The target is an AbrB/MazE/SpoVT family DNA-binding domain-containing protein from Chitinophaga, possibly just one domain of it.

Target sequence: MATSFKENLSSRTISPAGIITLPPTARQLLKFEKGQGKRVGFTVENDKVVIYPTPTDKRPSKDVSARGLMKLNQAAGAILKGGQKGAGKYEVKLDEKEGSVALYPHR

The starting design, a 76-residue helical minibinder: DLEALLAEAEISEEPSSELFRLFQREFDEAGGDDAETLLAAARRAIRRFRRRGRRRLARRQGRFFLAQIMYVLANQ

Structure prediction before any mutation:
């Protein structure tokens, strides 16, 4: 695999414990600096998880490693797992206008 | 083999924060992002974690953690 977990935006896996990877284009949009991790903010919505480049006091946040590895909290993980125990599948949508990354569970 | 790991993993058990941070570090320092590189990084993180904790607990958390990584590797 030439990139960190390939640039497949349409079908990605969340592990049972909530571990995901952010693809390179998502990290670029979230303003990651080359070779550095960063902390991102996110919101948990009914049908998606939205990740923002800047954490705020109003949003939960998580550290993401330089290669995009992060562990979602239980609420966000549950959305991407479709309410089921175990792993889940989701897709990534880039919102270049807002500078945010949306994660949608597969139905 | 992957199915056996998944069946043995208690799917709801969270890996410790220390183990996950060790893996993030090992993975970021690795020279590639292919399956073999990820598994090697996970094994290194587990070895470092074992040196800091009880062997039985570290072995149990290590098995659950490897299962998590293998789920991530299934992402094509």
């Amino acid at each position: 695999m030439a990139t960190s977990f390939k640039e497949n935006l349409s079908s990605r896996t969340i592990s049972p414990a909530g571990i995901i990877t952010l693809p390179p284009t998502a990290r670029q949009l979230l303003k990651f600096e080359k070779g550095q991790g960063k902390r991102v903010g996110f919101t948990v919505e009914n049908d998606k998880v939205v990740i923002y480049p800047t954490p705020t006091d109003k949003r939960p946040s998580k550290d993401v490693s330089a290669r995009g590895l992060m562990k979602l909290n239980q609420a966000a993980g549950a959305i991407l797992k479709g309410g089921q125990k175990g792993a889940g599948k989701y897709e990534v949508k880039l919102d270049e206008k807002e500078g945010s990354v949306a994660l949608y569970p597969h139905r | 083999d992957l199915e056996a790991l998944l069946a043995e993993a208690e799917i709801s058990e969270e890996p410790s924060s220390e183990l996950f941070r060790l893996f993030q570090r090992e993975f970021d320092e690795a020279g590639g992002d292919d399956a073999e590189t990820l598994l090697a990084a996970a094994r290194r993180a587990i070895r470092r974690f074992r040196r800091r904790g009880r062997r039985r607990l570290a072995r149990r958390q290590g098995r659950f953690f490897l299962a998590q990584i293998m789920y991530v590797l299934a992402n094509q």

Its site lies mostly on the target's strands and loops, around Arg12 to Ile19 and Ser65 to Lys71. All structures here are modeled, and every effect on binding is a computed estimate that no experiment has checked. Each candidate makes swaps in the baseline, the best binder so far.

## Candidate 1: Gln76Glu

The binder's last residue, Gln76, grazes target Asn8. What does Gln76Glu do to affinity?

Prediction: It raises it, and the swap joins the baseline. Glu76 has no steady partner here, so contacts don't explain the gain.

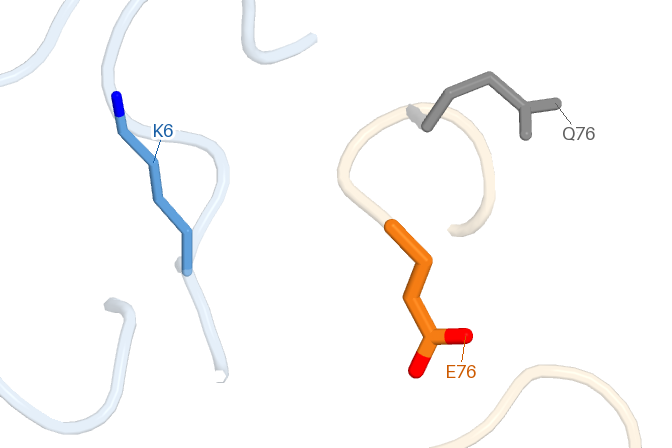
Gln76Glu near target Lys6, with the old side chain gray, the new one orange and target residues blue. Here and below, any dashes link polar atoms that lie close in one sampled model; the text counts only contacts that most of the models share.

## Candidate 2: Phe20Val + Asn75Trp

Phe20, in binder helix 2, rests against target Ile19, Leu69, Met70 and Lys71. Asn75, in helix 4, touches target Arg12 and hydrogen-bonds with Asn8, Thr13 and Thr21. Does Phe20Val + Asn75Trp damage binding?

Prediction: It does; binding suffers. Val20 only brushes target Lys71, and Trp75 only Thr13 and Lys89. Lost aromatic packing, lost hydrogen bonds or both could be responsible.

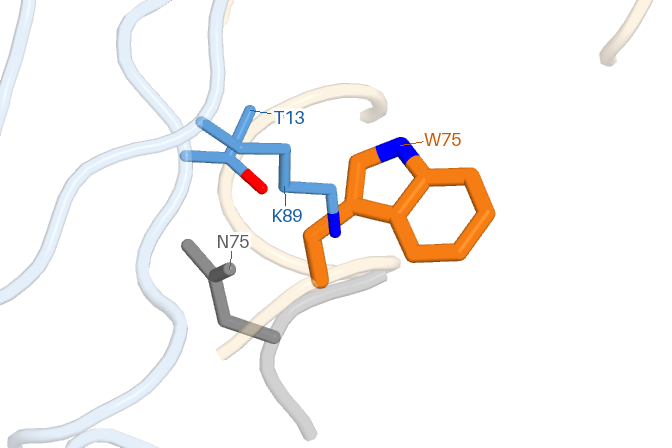
Asn75Trp with target Thr13 and Lys89, the old binder overlaid on the new pose.

## Candidate 3: Pro15Asp

Pro15, in helix 2, lies against target Ala17. After Pro15Asp, does binding go down?

Prediction: Yes, it goes down. Asp15 finds no lasting contact, and the binder shifts. A charged side chain probably replaces proline's rigid, nonpolar ring poorly.

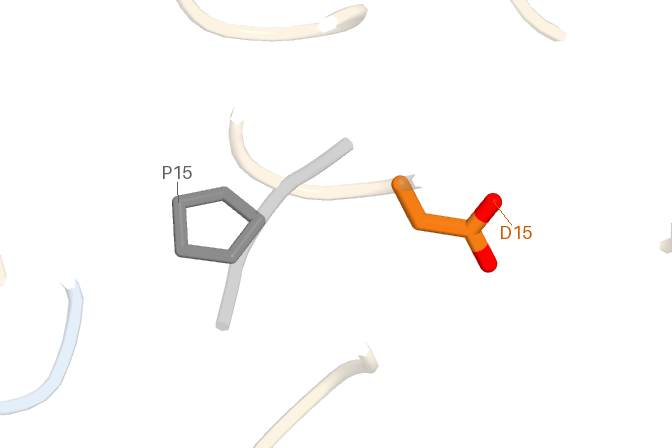
Pro15Asp, with the old binder overlaid on the new pose.

## Candidate 4: Phe23Leu

Phe23, also in helix 2, meets target Leu69. Is Phe23Leu likely to reinforce the interaction?

Prediction: No, it is likely undermined. Leu23 hardly reaches target Leu69, and binder Phe27 loses its packing against Arg67. The larger ring seems to fill this space better.

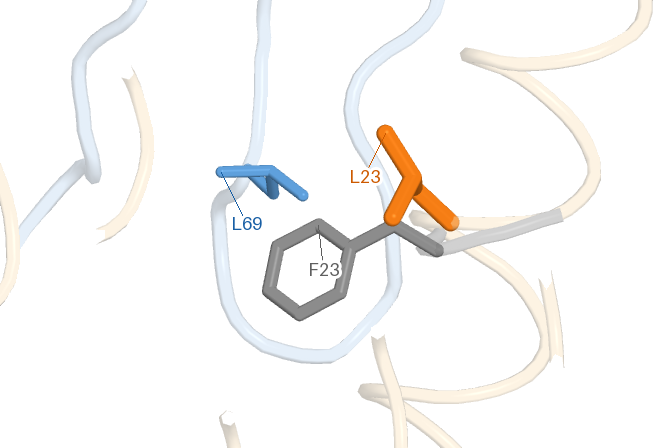
Phe23Leu beside target Leu69.

## Candidate 5: Arg25Leu

Arg25, in helix 2, has no stable contact with the target. How does Arg25Leu affect affinity?

Prediction: It raises it, giving a new baseline. Leu25 makes no stable contact either, but the pose moves: binder Gln24 hydrogen-bonds to the backbone of target Asp63, and Ile69 reaches target Ile19, while some other packing is lost. The benefit appears indirect.

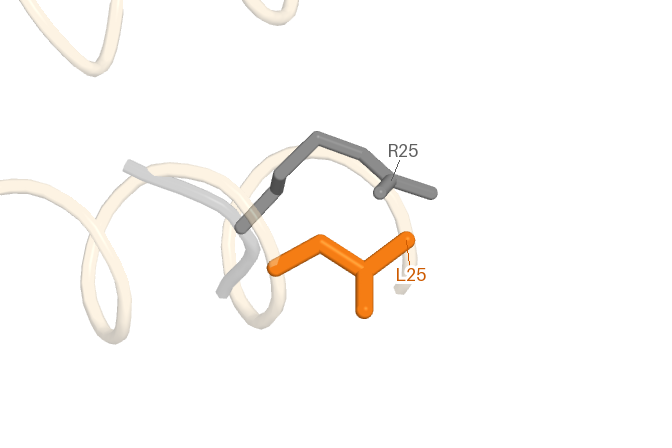
The Arg25Leu swap in the binder.

## Candidate 6: Gln61Asp

Gln61, in helix 4, has no regular partner on the target. Does Gln61Asp harm binding?

Prediction: It does; binding suffers greatly. Asp61 also lacks a partner, yet binder Asn75 loses backbone hydrogen bonds to target Thr13 and Lys89. Aspartate is a poor helix former and may unsettle helix 4.

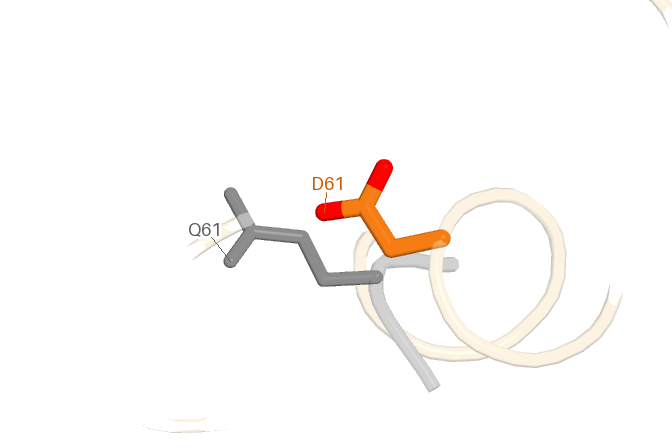
The Gln61Asp swap in the binder.

## Candidate 7: Leu73Ile

Leu73, in helix 4, leans on target Phe5. Does binding drop after Leu73Ile?

Prediction: No, it stays about level, and the baseline stands. The Phe5 contact disappears, as does binder Glu14's salt bridge to target Lys71, suggesting that neither is essential.

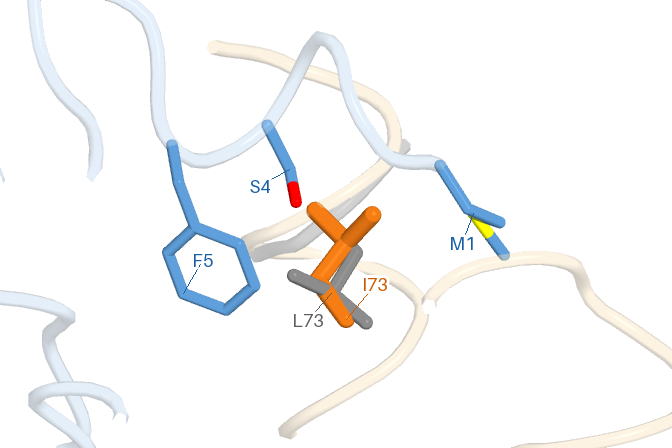
Leu73Ile with target Met1, Ser4 and Phe5.

## Candidate 8: Leu38Val

Leu38, in helix 3, just brushes target Arg67. Is Leu38Val likely to strengthen the interaction?

Prediction: No, it is likely much weakened. Val38 nestles against target Arg67 and Leu69, but the binder shifts, and its Gln24 and Phe27 lose hydrogen bonds to those residues. The cost may lie in this rearrangement.

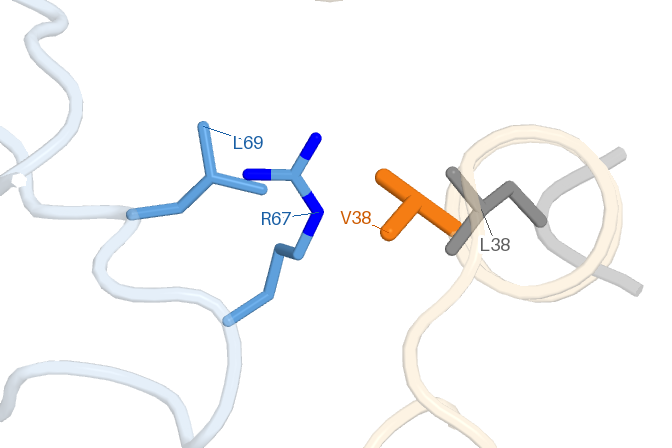
Leu38Val with target Arg67 and Leu69, the old binder overlaid on the new pose.

## Candidate 9: Tyr71His + Leu73Phe

In helix 4, Tyr71 covers target Thr13 and Ala87, while Leu73 touches Phe5. What does Tyr71His + Leu73Phe do to affinity?

Prediction: It lowers it. His71 meets target Ser15, Pro16 and Ala87, and Phe73 meets Thr21, but binder Ile69 leaves Ile19 and Gln24 releases Asp63. Those losses may outweigh the gains; neither swap can be singled out.

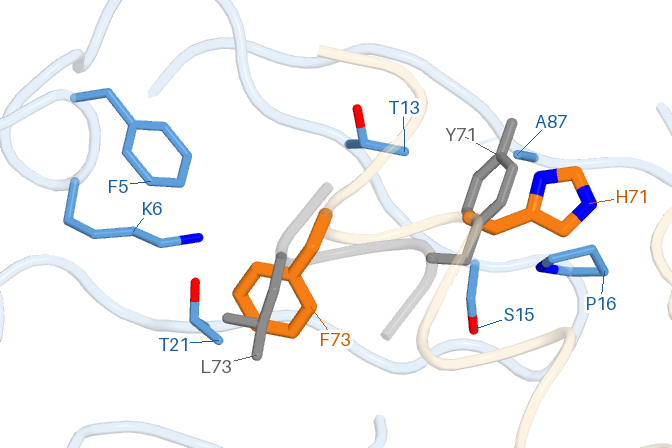
Tyr71His + Leu73Phe among target residues including Phe5, Thr13, Ser15, Pro16, Thr21 and Ala87.

## Candidate 10: Leu6Val

Leu6, in helix 1, sits against target Pro16. Does Leu6Val impair binding?

Prediction: It does; binding suffers. Val6 loses that contact and the pose changes. Valine is probably too short to reach the proline ring.

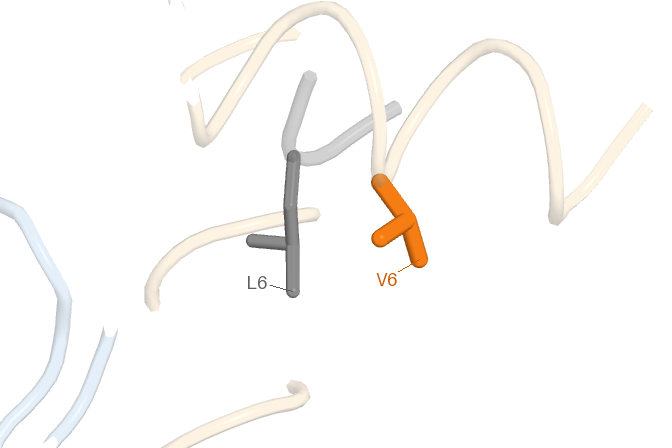
Leu6Val, with the old binder overlaid on the new pose.

## Candidate 11: Ser16Thr + Leu38Val

Ser16, in helix 2, makes no lasting target contact, and Leu38 grazes target Arg67. After Ser16Thr + Leu38Val, does binding fall?

Prediction: No, it rises sharply, and both swaps enter the baseline. Thr16 packs against target Ala17 and Lys71, and Val38 against Arg67 and Leu69. In the shifted pose, binder Ile11 reaches target Pro16, while Glu13 takes over the Lys71 salt bridge from Glu14 and touches Gln74.

Leu38Val alone scored poorly on the same baseline, so Thr16 makes the difference, perhaps through its extra methyl group. Whether it would help without Val38 is unknown.

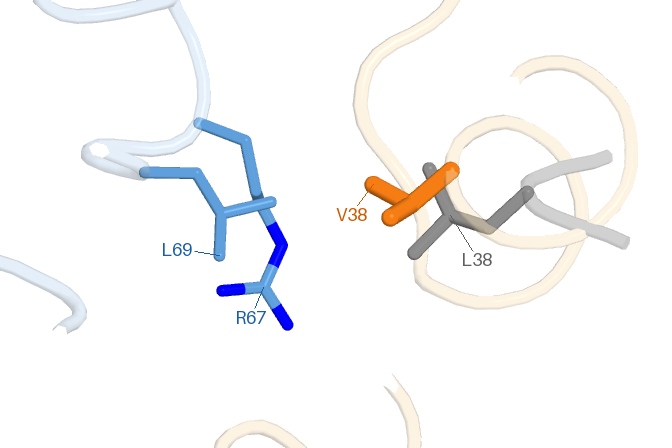
Leu38Val with target Arg67 and Leu69, the previous binder superimposed on the new pose.

## Candidate 12: Ile11Leu + Leu73Ile

Ile11, in a binder loop, rests on target Pro16; Leu73 now skims target Thr21 and Arg67. Is Ile11Leu + Leu73Ile likely to reinforce the interaction?

Prediction: No, it is likely undermined. Leu11 touches target Pro16 and Ala17, and Ile73 grazes Arg67, but binder Glu13 leaves Gln74. The loop may sit less well, though this pair cannot separate the swaps.

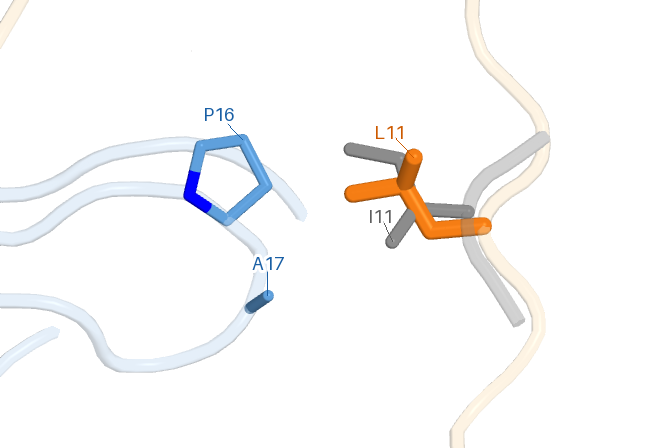
Ile11Leu beside target Pro16 and Ala17.

## Candidate 13: Gly62Ala + Leu73Ile

Gly62, in helix 4, has no steady target contact, and Leu73 lightly touches target Thr21 and Arg67. How does Gly62Ala + Leu73Ile change affinity?

Prediction: It lowers it greatly. Ala62 gains no partner, and Ile73 settles against target Arg67. Binder Ile11, Val38 and Phe65 lose their respective contacts with Pro16, Arg67 and Ile19, suggesting a widespread disturbance.

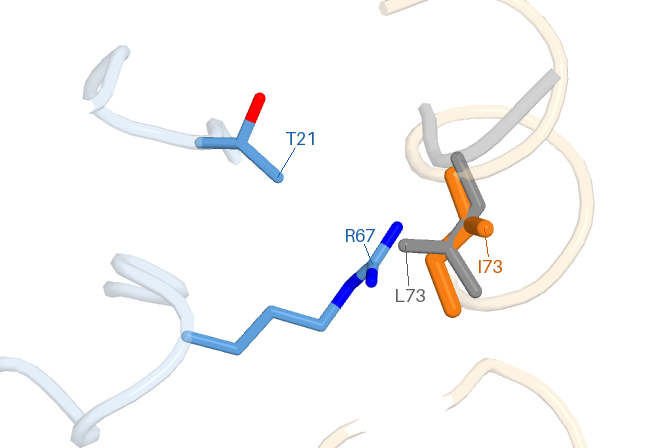
Leu73Ile with target Thr21 and Arg67.

## Candidate 14: Ile11Leu

The baseline's Ile11 lies against target Pro16. Does Ile11Leu alone damage binding?

Prediction: It does; binding suffers. Leu11 only skims target Pro16 and Ala17, and binder Glu13 again leaves Gln74. This swap could therefore account for candidate 12. Isoleucine's branching near the backbone may shape the loop better.

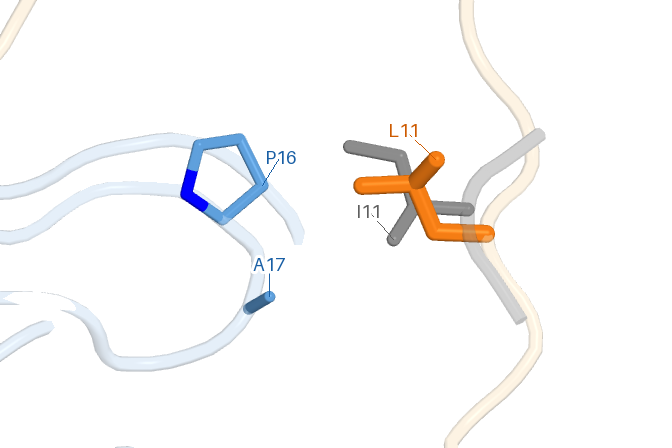
Ile11Leu on its own, beside target Pro16 and Ala17.

## Candidate 15: Gln68Glu + Val72Asn

In helix 4, Gln68 touches target Pro16 and hydrogen-bonds to Ser15 and the Ala17 backbone. Val72 covers target Ile19 and Thr21. Does binding decline after Gln68Glu + Val72Asn?

Prediction: Yes, steeply, and the binder can no longer be placed reliably. Glutamate lacks glutamine's hydrogen-bond donor, and asparagine brings polarity to a nonpolar contact. Either or both could be the cause.

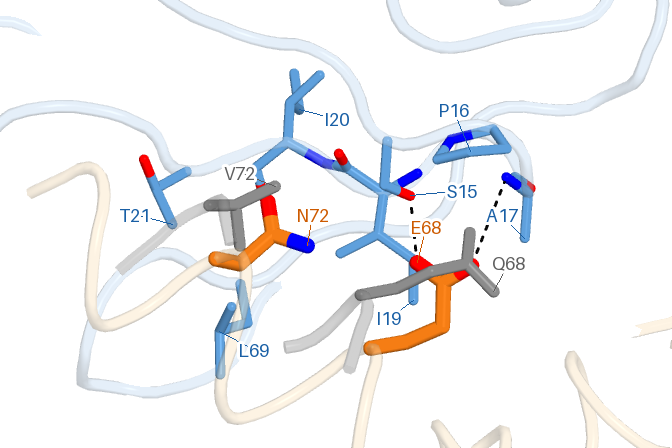
Gln68Glu + Val72Asn in an uncertain pose near target residues including Ser15, Pro16, Ala17, Ile19 and Thr21.

## Candidate 16: Gly62Ala

Gly62 holds no regular contact with the target. Is Gly62Ala alone likely to strengthen the interaction?

Prediction: No, it is likely much weakened, which could also explain candidate 13. Ala62 gains no contact, while binder Thr16 loses target Lys71 and Phe65 loses Ile19. The added methyl may crowd the binder's own fold.

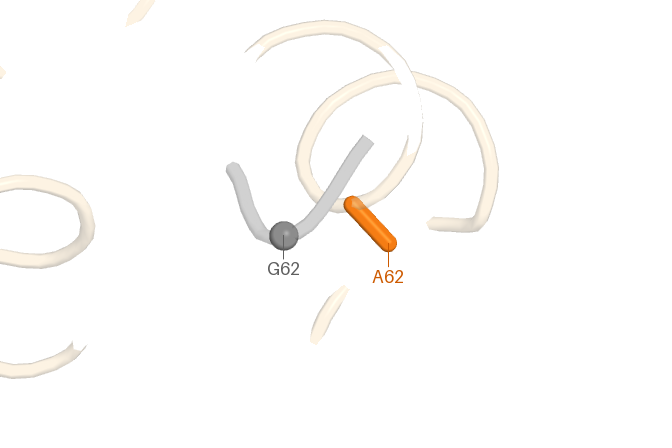
The Gly62Ala swap in the binder.

## What this target wants

Candidate 11 is the best overall, carrying Ser16Thr + Arg25Leu + Leu38Val + Gln76Glu. It is predicted to bind far better than the starting design, with a confidently modeled interface.

Final sequence: DLEALLAEAEISEEPTSELFRLFQLEFDEAGGDDAETVLAAARRAIRRFRRRGRRRLARRQGRFFLAQIMYVLANE

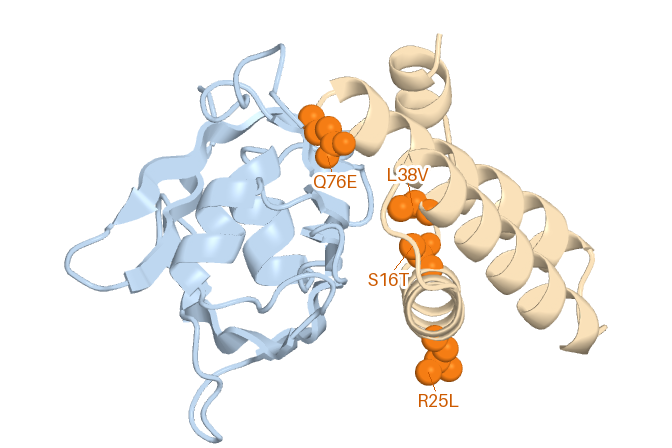
The final complex, target pale blue and binder pale orange, with side chains changed from the start as orange spheres.

The predictions favor nonpolar cover for target Ile19 and Leu69, supplied by binder Phe20, Phe23, Val38, Phe65, Ile69 and Val72. Target Pro16 suits the reach and shape of binder Leu6 and Ile11. Small, branched Thr16 fits against target Ala17 and Lys71, and Val38 is favored only in its company.

Polar contacts complete the modeled interface. Binder Gln68 hydrogen-bonds to target Ser15 and Ala17, and Gln24 to the Asp63 backbone. Acidic side chains meet the target's positive charges: binder Glu13 pairs with Lys71, and Glu76 with Arg67. Binder Tyr71 and Asn75 lie against target Thr13. The evidence for binder positions 20, 68, 71, 72 and 75 comes from paired swaps, so their individual needs are less certain.

Away from direct contact, the predictions favor leucine at binder position 25 and keeping Pro15, Gln61 and Gly62. They argue against aspartate at 15 or 61, alanine at 62, and smaller side chains at 6 or 23.